The target is a Bacillota protein annotated as a helicase superfamily 3 single-stranded DNA/RNA virus domain-containing protein: MVNLLIGPKGTGKTQIMIDLANKAVKDCNGNVVFIKKSHQDTFNLSFDIRVICMDDYAKVTGADAYLGFIYGMLSANHDIEAVFIDGLLKHSGISSDHMPAFIEELKNISKNDNVDFYVSLSAEKDSLAGVDMTDCTLLN

The starting binder is a 116-residue nanobody: QLQLVESGGGLVQAGGSLRLSCTASGSTYMAGWFRQGPGKEREFVAVITGSDDNTYYVDSVKGRFTISRDNAKNTLYLQMNSLKSEDTAVYYCAARIRGSLYAGYWGKGTRVTVSS

Backbone model:
């Protein structure tokens, strides 16, 4: 399942993502990964959550590179059950033209690897008009 | 793998003081203390951040507990003053290391018992 949290900057999405991740790590038997842009404000995340800061990986930019990063992470870590991606548009370099295809591939990965994705986007909800919402959940 | 070893736990009377230490086998980015009281879930106590050594505390310990660290010794401290019976718990050291993957590490815990 791909879960989407969409809204303008400053609407509390990051705190909602943190709260969901902290709940998920309590409720699952496997690992939870939280992907964010920077090292700032990571203290609110449970120390049981694996945190990845994409500022450490400056060459991972654009849809194909980001998907390659996700494929590599999941191939190396078979026990991952949930992946949280906070502020995807802030750090991914994925253009609006490529976002529908990127979300479709997250759905494929979710089915094939039995992983739930939680993605927050600083954008207007209308900007997802090209996304097929089948197998997606809009959390807000 | 980072190893964390807590020490300094024990039995203390209410109103007393205790200092916990946590020695790490290497450098840490962010380090903190958590505790688990009888029949309770593990709760956040205090953390020191890696970017500018800012400290944060749960409200119930503010003014009584002080977190600090000595990076040269890879050692984290928790000074606990004015102890109350509700502070009785196993205290866990936790840390994250700087690197490409932030993994959280936990110590095995040290028991603190505050007698009333």

The site spans a target loop from His39 to Ile49 and a strand from Arg50 to Cys53, along with Lys26, Asp56 and Tyr57. Numbering runs sequentially along each chain and follows no antibody scheme. Every structure and outcome here is computed, with nothing measured in a laboratory. Each round mutates the working design, meaning the best one so far.

## Round 1: Two loops

Do Met30Trp in the binder's first loop (CDR1) and Ala94Tyr and Arg96Asn at the start of its third (CDR3) weaken or strengthen predicted binding? They weaken it and are dropped. Neither the starting design nor this variant docks convincingly, so contacts cannot say why.

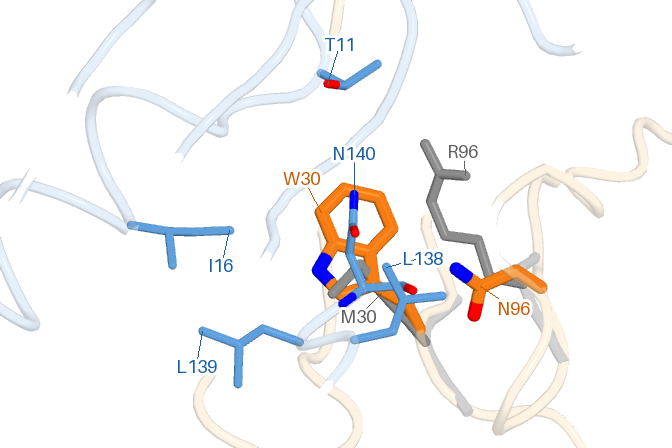
Arg96Asn and Met30Trp near target Thr11, Ile16 and Leu138, with the old binder overlaid on the new pose, old side chains gray, new ones orange and target residues blue. Dashes in these pictures mark polar contacts in a single prediction; the text counts only contacts that most of the models share.

## Round 2: Along CDR3

True or false: Arg96Lys, Ser100Asp and Tyr102Trp strengthen predicted binding? False; it is essentially unchanged, and the starting design stays. Lysine preserves a positive charge, aspartate adds a negative one and tryptophan enlarges a ring, but the binder's placement remains uncertain.

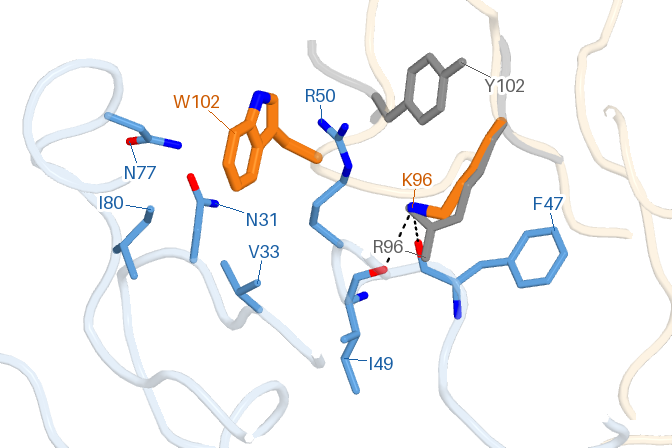
Tyr102Trp and Arg96Lys near target Phe47, Ile49 and Arg50, with the old binder overlaid on the new pose.

## Round 3: Leucine at 96

Arg96Leu alone: keep or toss? Toss; predicted binding worsens. This hints that arginine supplies something a hydrophobic side chain cannot, though neither structure is reliable enough to show what.

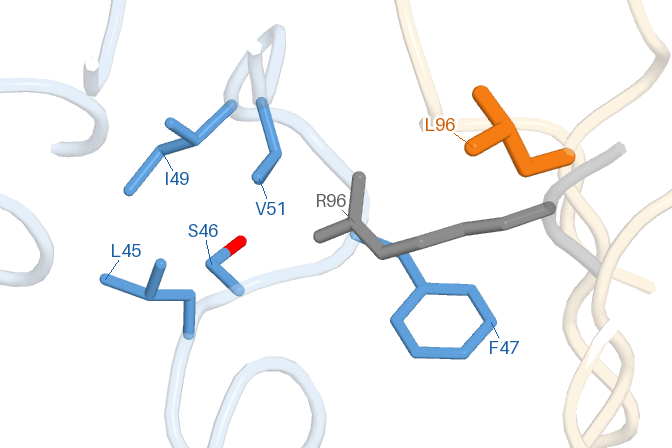
Arg96Leu beside target Leu45, Ser46, Phe47 and Ile49.

## Round 4: Positions 30, 98 and 101

Do Met30Glu, Arg98Lys and Leu101Gly weaken or strengthen modelled binding? They strengthen it, and all three enter the working design.

The binder now settles into a credible position. Its Glu30 rests against target Phe47, Lys98 grazes target His39 and Asp56, and Gly101 brushes the target strand from Arg50 to Ile52, as well as Tyr57. Removing leucine's bulk may let CDR3 approach that strand, but no single mutation can take the credit.

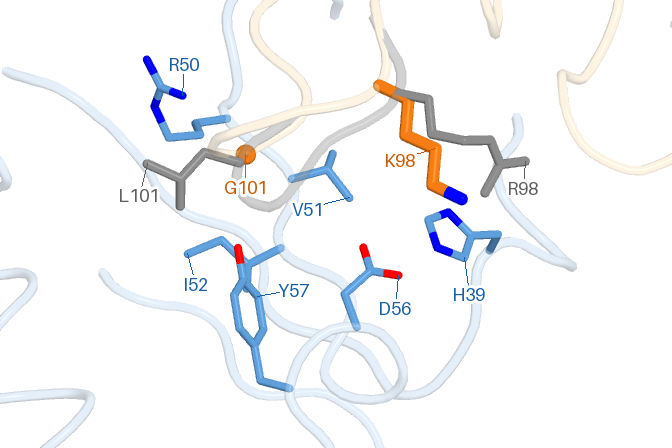
Leu101Gly and Arg98Lys near target His39, Arg50, Val51, Ile52 and Asp56.

## Round 5: Positions 31, 96 and 100

True or false: Ala31Phe, just after CDR1, with Arg96Val and Ser100Glu strengthens predicted binding? False; it gets far weaker, and the set is discarded.

In the working design, Arg96 hydrogen-bonds to the backbone of target Leu45, Ser46 and Ile49 while lying against Phe47 and Val51. Binder Ala31 lightly touches that same Phe47, and the backbone of binder Ser100 bonds to target Arg50. The variant has no dependable placement, and any of its mutations could be responsible.

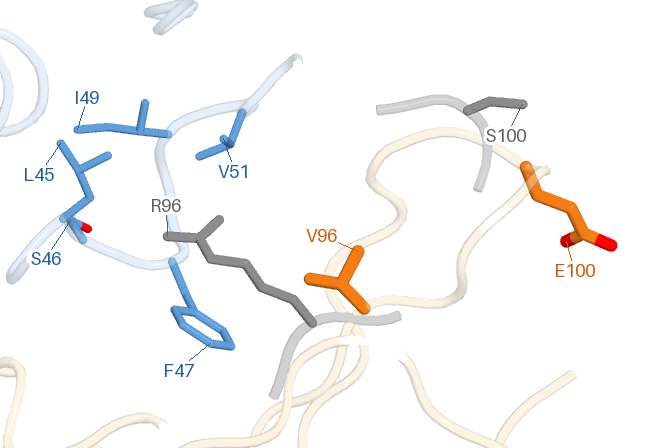
Arg96Val and Ser100Glu with target Leu45, Ser46, Phe47, Ile49 and Val51.

## Round 6: Serine at 96

Arg96Ser: keep or toss? Toss; computed binding worsens sharply. Replacing this arginine alone is enough to make the docking uncertain. Serine can donate a hydrogen bond, but it is probably too short to reach the target backbone that arginine holds.

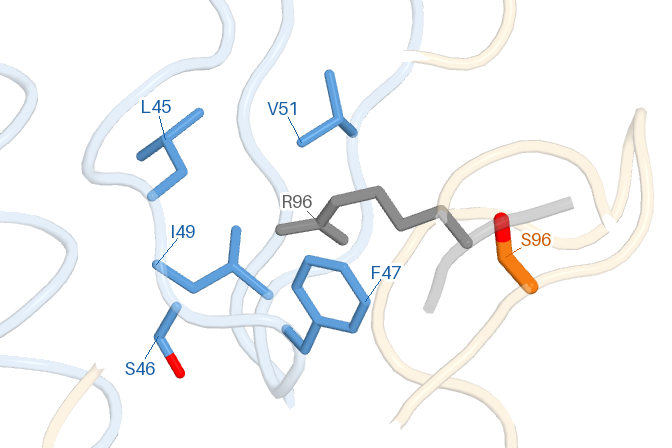
Arg96Ser beside target Leu45, Ser46 and Ile49.

## Round 7: Tyrosine at 96

Does Arg96Tyr weaken or strengthen predicted binding? It weakens it greatly, so arginine stays. Again no trustworthy complex emerges, suggesting that size is not enough. Arginine's flexible chain ends in a group that can donate hydrogen bonds to several backbone carbonyls together, which tyrosine's hydroxyl cannot do.

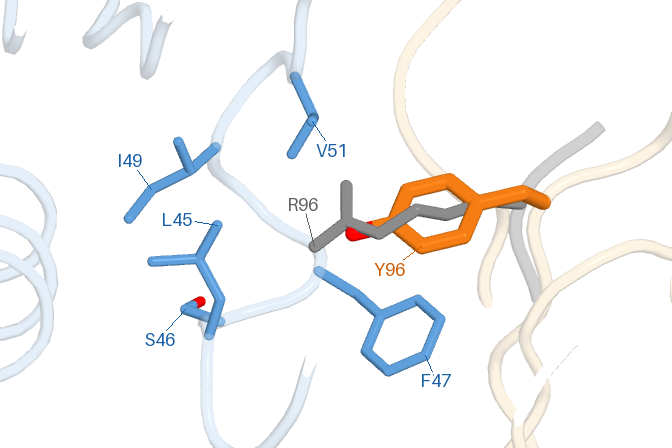
Arg96Tyr near target Leu45, Phe47 and Ile49, with the variant overlaid on the earlier pose.

## Round 8: Positions 94, 96 and 100

True or false: Ala94Asp, Arg96Phe and Ser100Tyr strengthen modelled binding? False; it falls steeply, and none is kept.

The binder loses its well-defined position. Phenylalanine cannot make arginine's side-chain hydrogen bonds, and aspartate puts a charge where binder Ala94 lay against target Phe47. Both are plausible costs, though they cannot be separated from the change at 100.

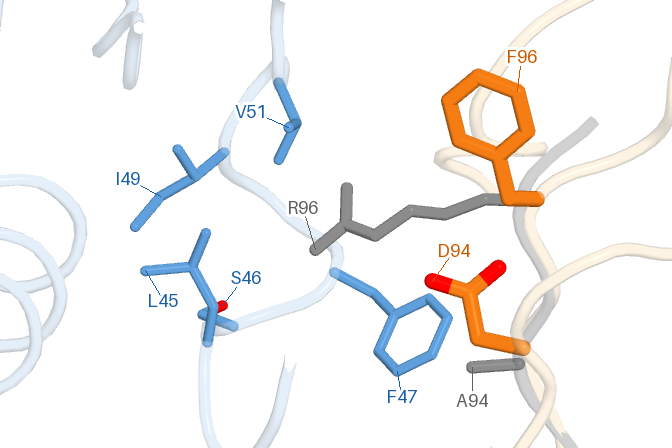
Arg96Phe and Ala94Asp near target Ser46, Phe47 and Ile49, with the variant overlaid on the earlier pose.

## Round 9: Serine at 49

Thr49Ser, in the binder's second loop (CDR2): keep or toss? Keep; predicted binding improves, and serine joins the working design.

Threonine had no consistent contact with the target, whereas serine sits against target Phe43. Binder Val47 now meets that residue too, and binder Glu30 hydrogen-bonds to its backbone. Removing a methyl group seems to let this face fit more closely around Phe43.

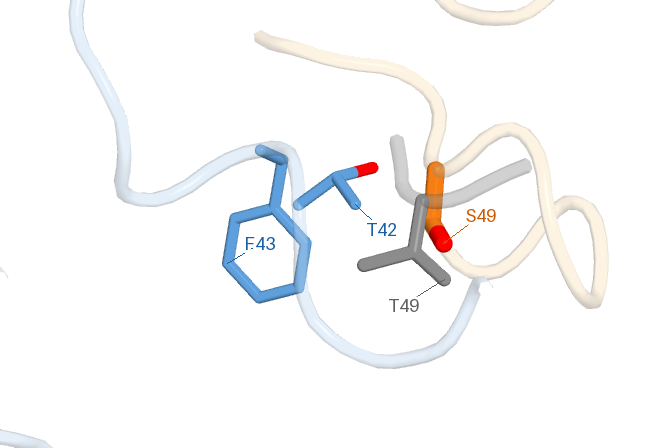
Thr49Ser beside target Thr42 and Phe43.

## Round 10: Arginine at 99

Does Gly99Arg, in the middle of CDR3, weaken or strengthen computed binding? It strengthens it greatly and is carried forward.

Glycine made no lasting contact, and arginine only skims target His39, Val51 and Asp56. The clearer changes involve its neighbours. Binder Lys98 now leans on target His39, which binder Tyr102 leaves, while Ser100 meets target Ile52 and bonds to the backbone of Cys53. Replacing flexible glycine may favor a better-fitting loop shape, perhaps helped by attraction to Asp56.

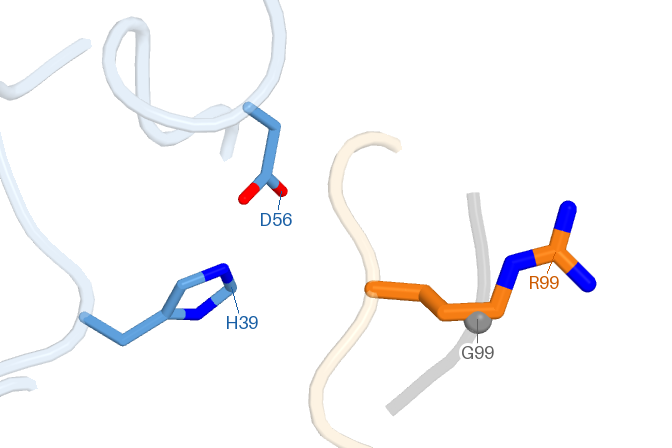
Gly99Arg near target His39 and Asp56, with the old binder overlaid on the new pose.

## Round 11: Tyrosine at 94

True or false: Ala94Tyr alone strengthens predicted binding? False; it becomes much weaker, and alanine stays.

Both side chains touch target Phe47, but with tyrosine, binder Trp106 loses its hydrogen bond to target Asp48. The larger ring probably crowds a space that already fits Phe47, disturbing the contacts next to it.

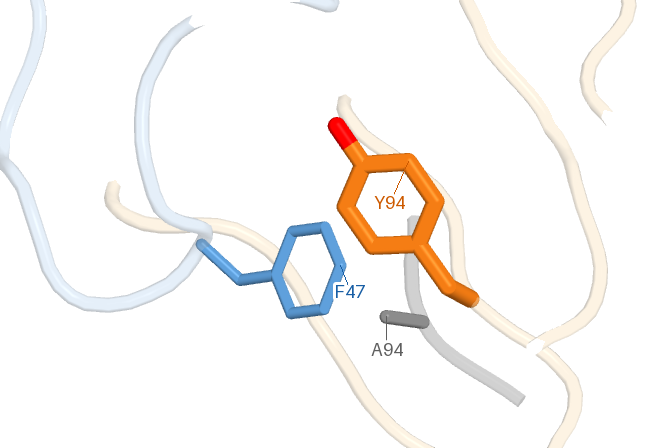
Ala94Tyr beside target Phe47.

## Round 12: Methionine at 56

Tyr56Met, just past the binder's CDR2: keep or toss? Either would do, since predicted binding is about the same; the working design retains tyrosine.

Methionine preserves the contact with target Phe43 and also reaches Asn44. Meanwhile, binder Glu30 loses its hold on Phe43, and Arg96 its bond to the backbone of target Leu45. These gains and losses may roughly cancel.

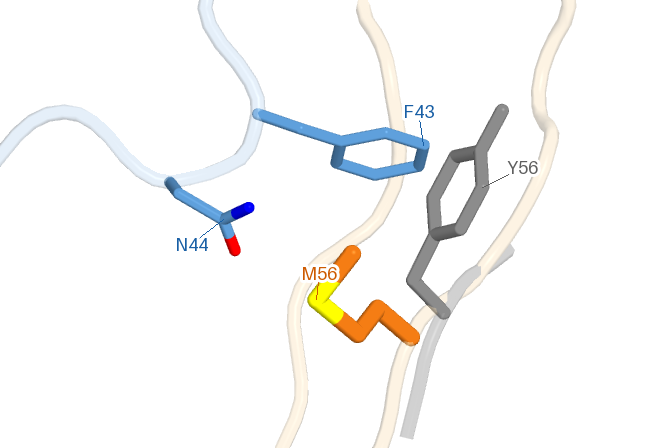
Tyr56Met beside target Phe43 and Asn44.

## Round 13: Positions 32, 98 and 104

Do Gly32Gln, in the strand after CDR1, and Lys98Thr and Gly104Thr in CDR3 weaken or strengthen modelled binding? They weaken it severely and are dropped.

Beforehand, binder Gly32 just reaches target Phe47, Gly104 bonds to it backbone to backbone, and Lys98 rests on target His39. Afterwards, the binder cannot be placed reliably. Side chains at the glycine positions may obstruct Phe47, although the loss of lysine could also matter.

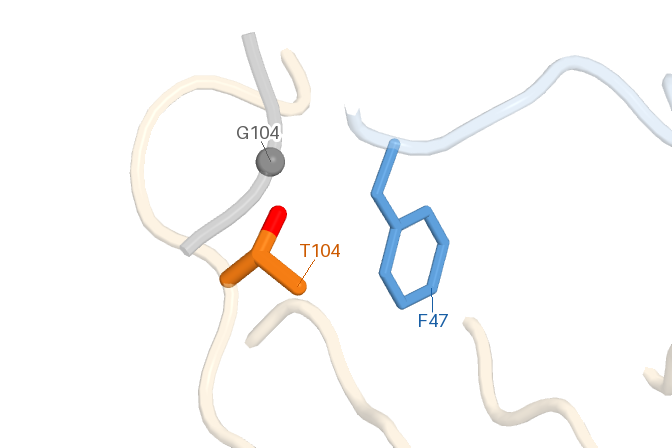
Gly104Thr beside target Phe47.

## Round 14: Positions 30, 99 and 101

True or false: Glu30Asp, Arg99Leu and Gly101Ile strengthen predicted binding? False; it gets far weaker, and the working design stands.

The shorter Asp30 keeps glutamate's contacts with target Thr42, Phe43 and Phe47, except for the bond to Phe43's backbone. Of arginine's light contacts, Leu99 retains only target Asp56. Ile101 lies against target Ile52 but gives up glycine's backbone bonds to Arg50 and Val51. Binder Ser100 also loses bonds to target Cys53 and Asp56 and its contact with Tyr57. CDR3 appears to shift along the strand, though the blame cannot be assigned to one mutation.

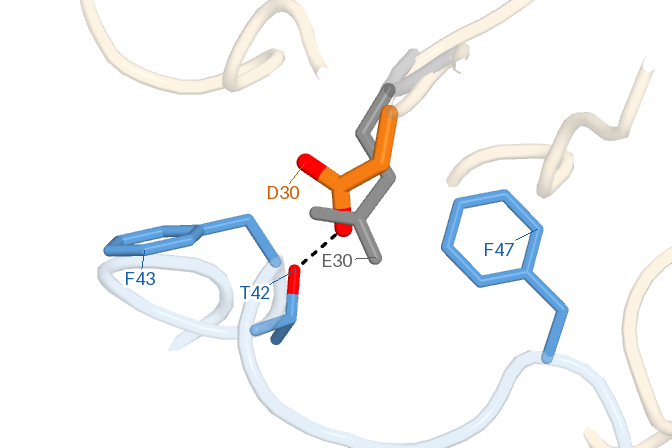
Glu30Asp beside target Thr42, Phe43 and Phe47.

## Round 15: Glutamate at 101

Gly101Glu: keep or toss? Toss; computed binding is much worse.

Binder Glu101 and Ser100 both gain hydrogen bonds to target Tyr57. However, glycine's backbone bonds to target Arg50 and Val51 disappear, Ser100 releases target Cys53, and binder Ala103 leaves target Asp48. A sizeable side chain here probably prevents close backbone pairing, which also fits the results with leucine and isoleucine.

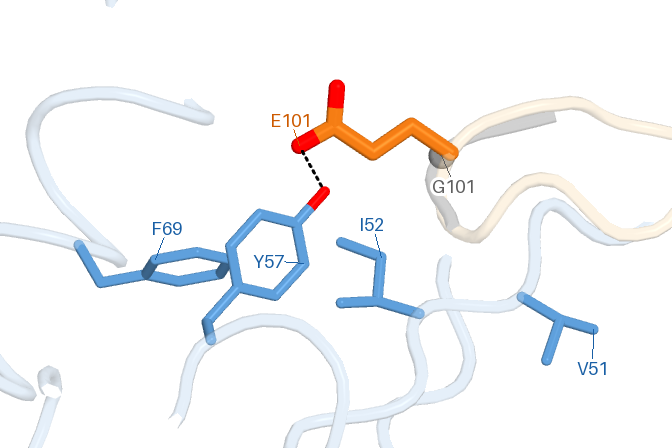
Gly101Glu near target Val51, Ile52, Tyr57 and Phe69.

## What the target wants

The best design comes from round 10 and carries Met30Glu, Thr49Ser, Arg98Lys, Gly99Arg and Leu101Gly: QLQLVESGGGLVQAGGSLRLSCTASGSTYEAGWFRQGPGKEREFVAVISGSDDNTYYVDSVKGRFTISRDNAKNTLYLQMNSLKSEDTAVYYCAARIKRSGYAGYWGKGTRVTVSS

It is predicted to bind far better than the starting design, and its interface is modelled with confidence.

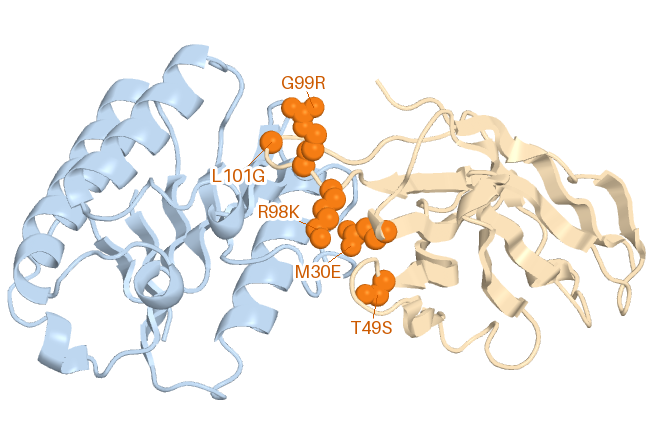
The final complex, with the target pale blue, the binder pale orange and the side chains that differ from the start as orange spheres.

The predictions favor a binder that accommodates the target's Phe43 and Phe47. Binder Glu30, Phe34, Val47, Ala94, Arg96 and Trp106 surround Phe47, while Glu30, Val47, Ser49 and Tyr56 meet Phe43. Small residues suit this face, with alanine preferred to tyrosine at 94 and serine to threonine at 49. Position 56 accepts tyrosine or methionine.

They also favor hydrogen bonds to the target's backbone. Arginine at 96 and glutamate at 30 reach the target loop, Gly104 pairs with Phe47, and binder Ser100, Gly101 and Tyr102 run along the target strand. Arginine at 99 is strongly preferred to glycine despite making little contact itself.

The clearest things to avoid are replacing Arg96 with an uncharged residue and adding bulk at 94 or 101. Keeping Glu30, Gly32 and Gly104 also looks prudent, though these positions change only alongside others. In these predictions, a new side-chain contact does not make up for lost pairing with the target's backbone.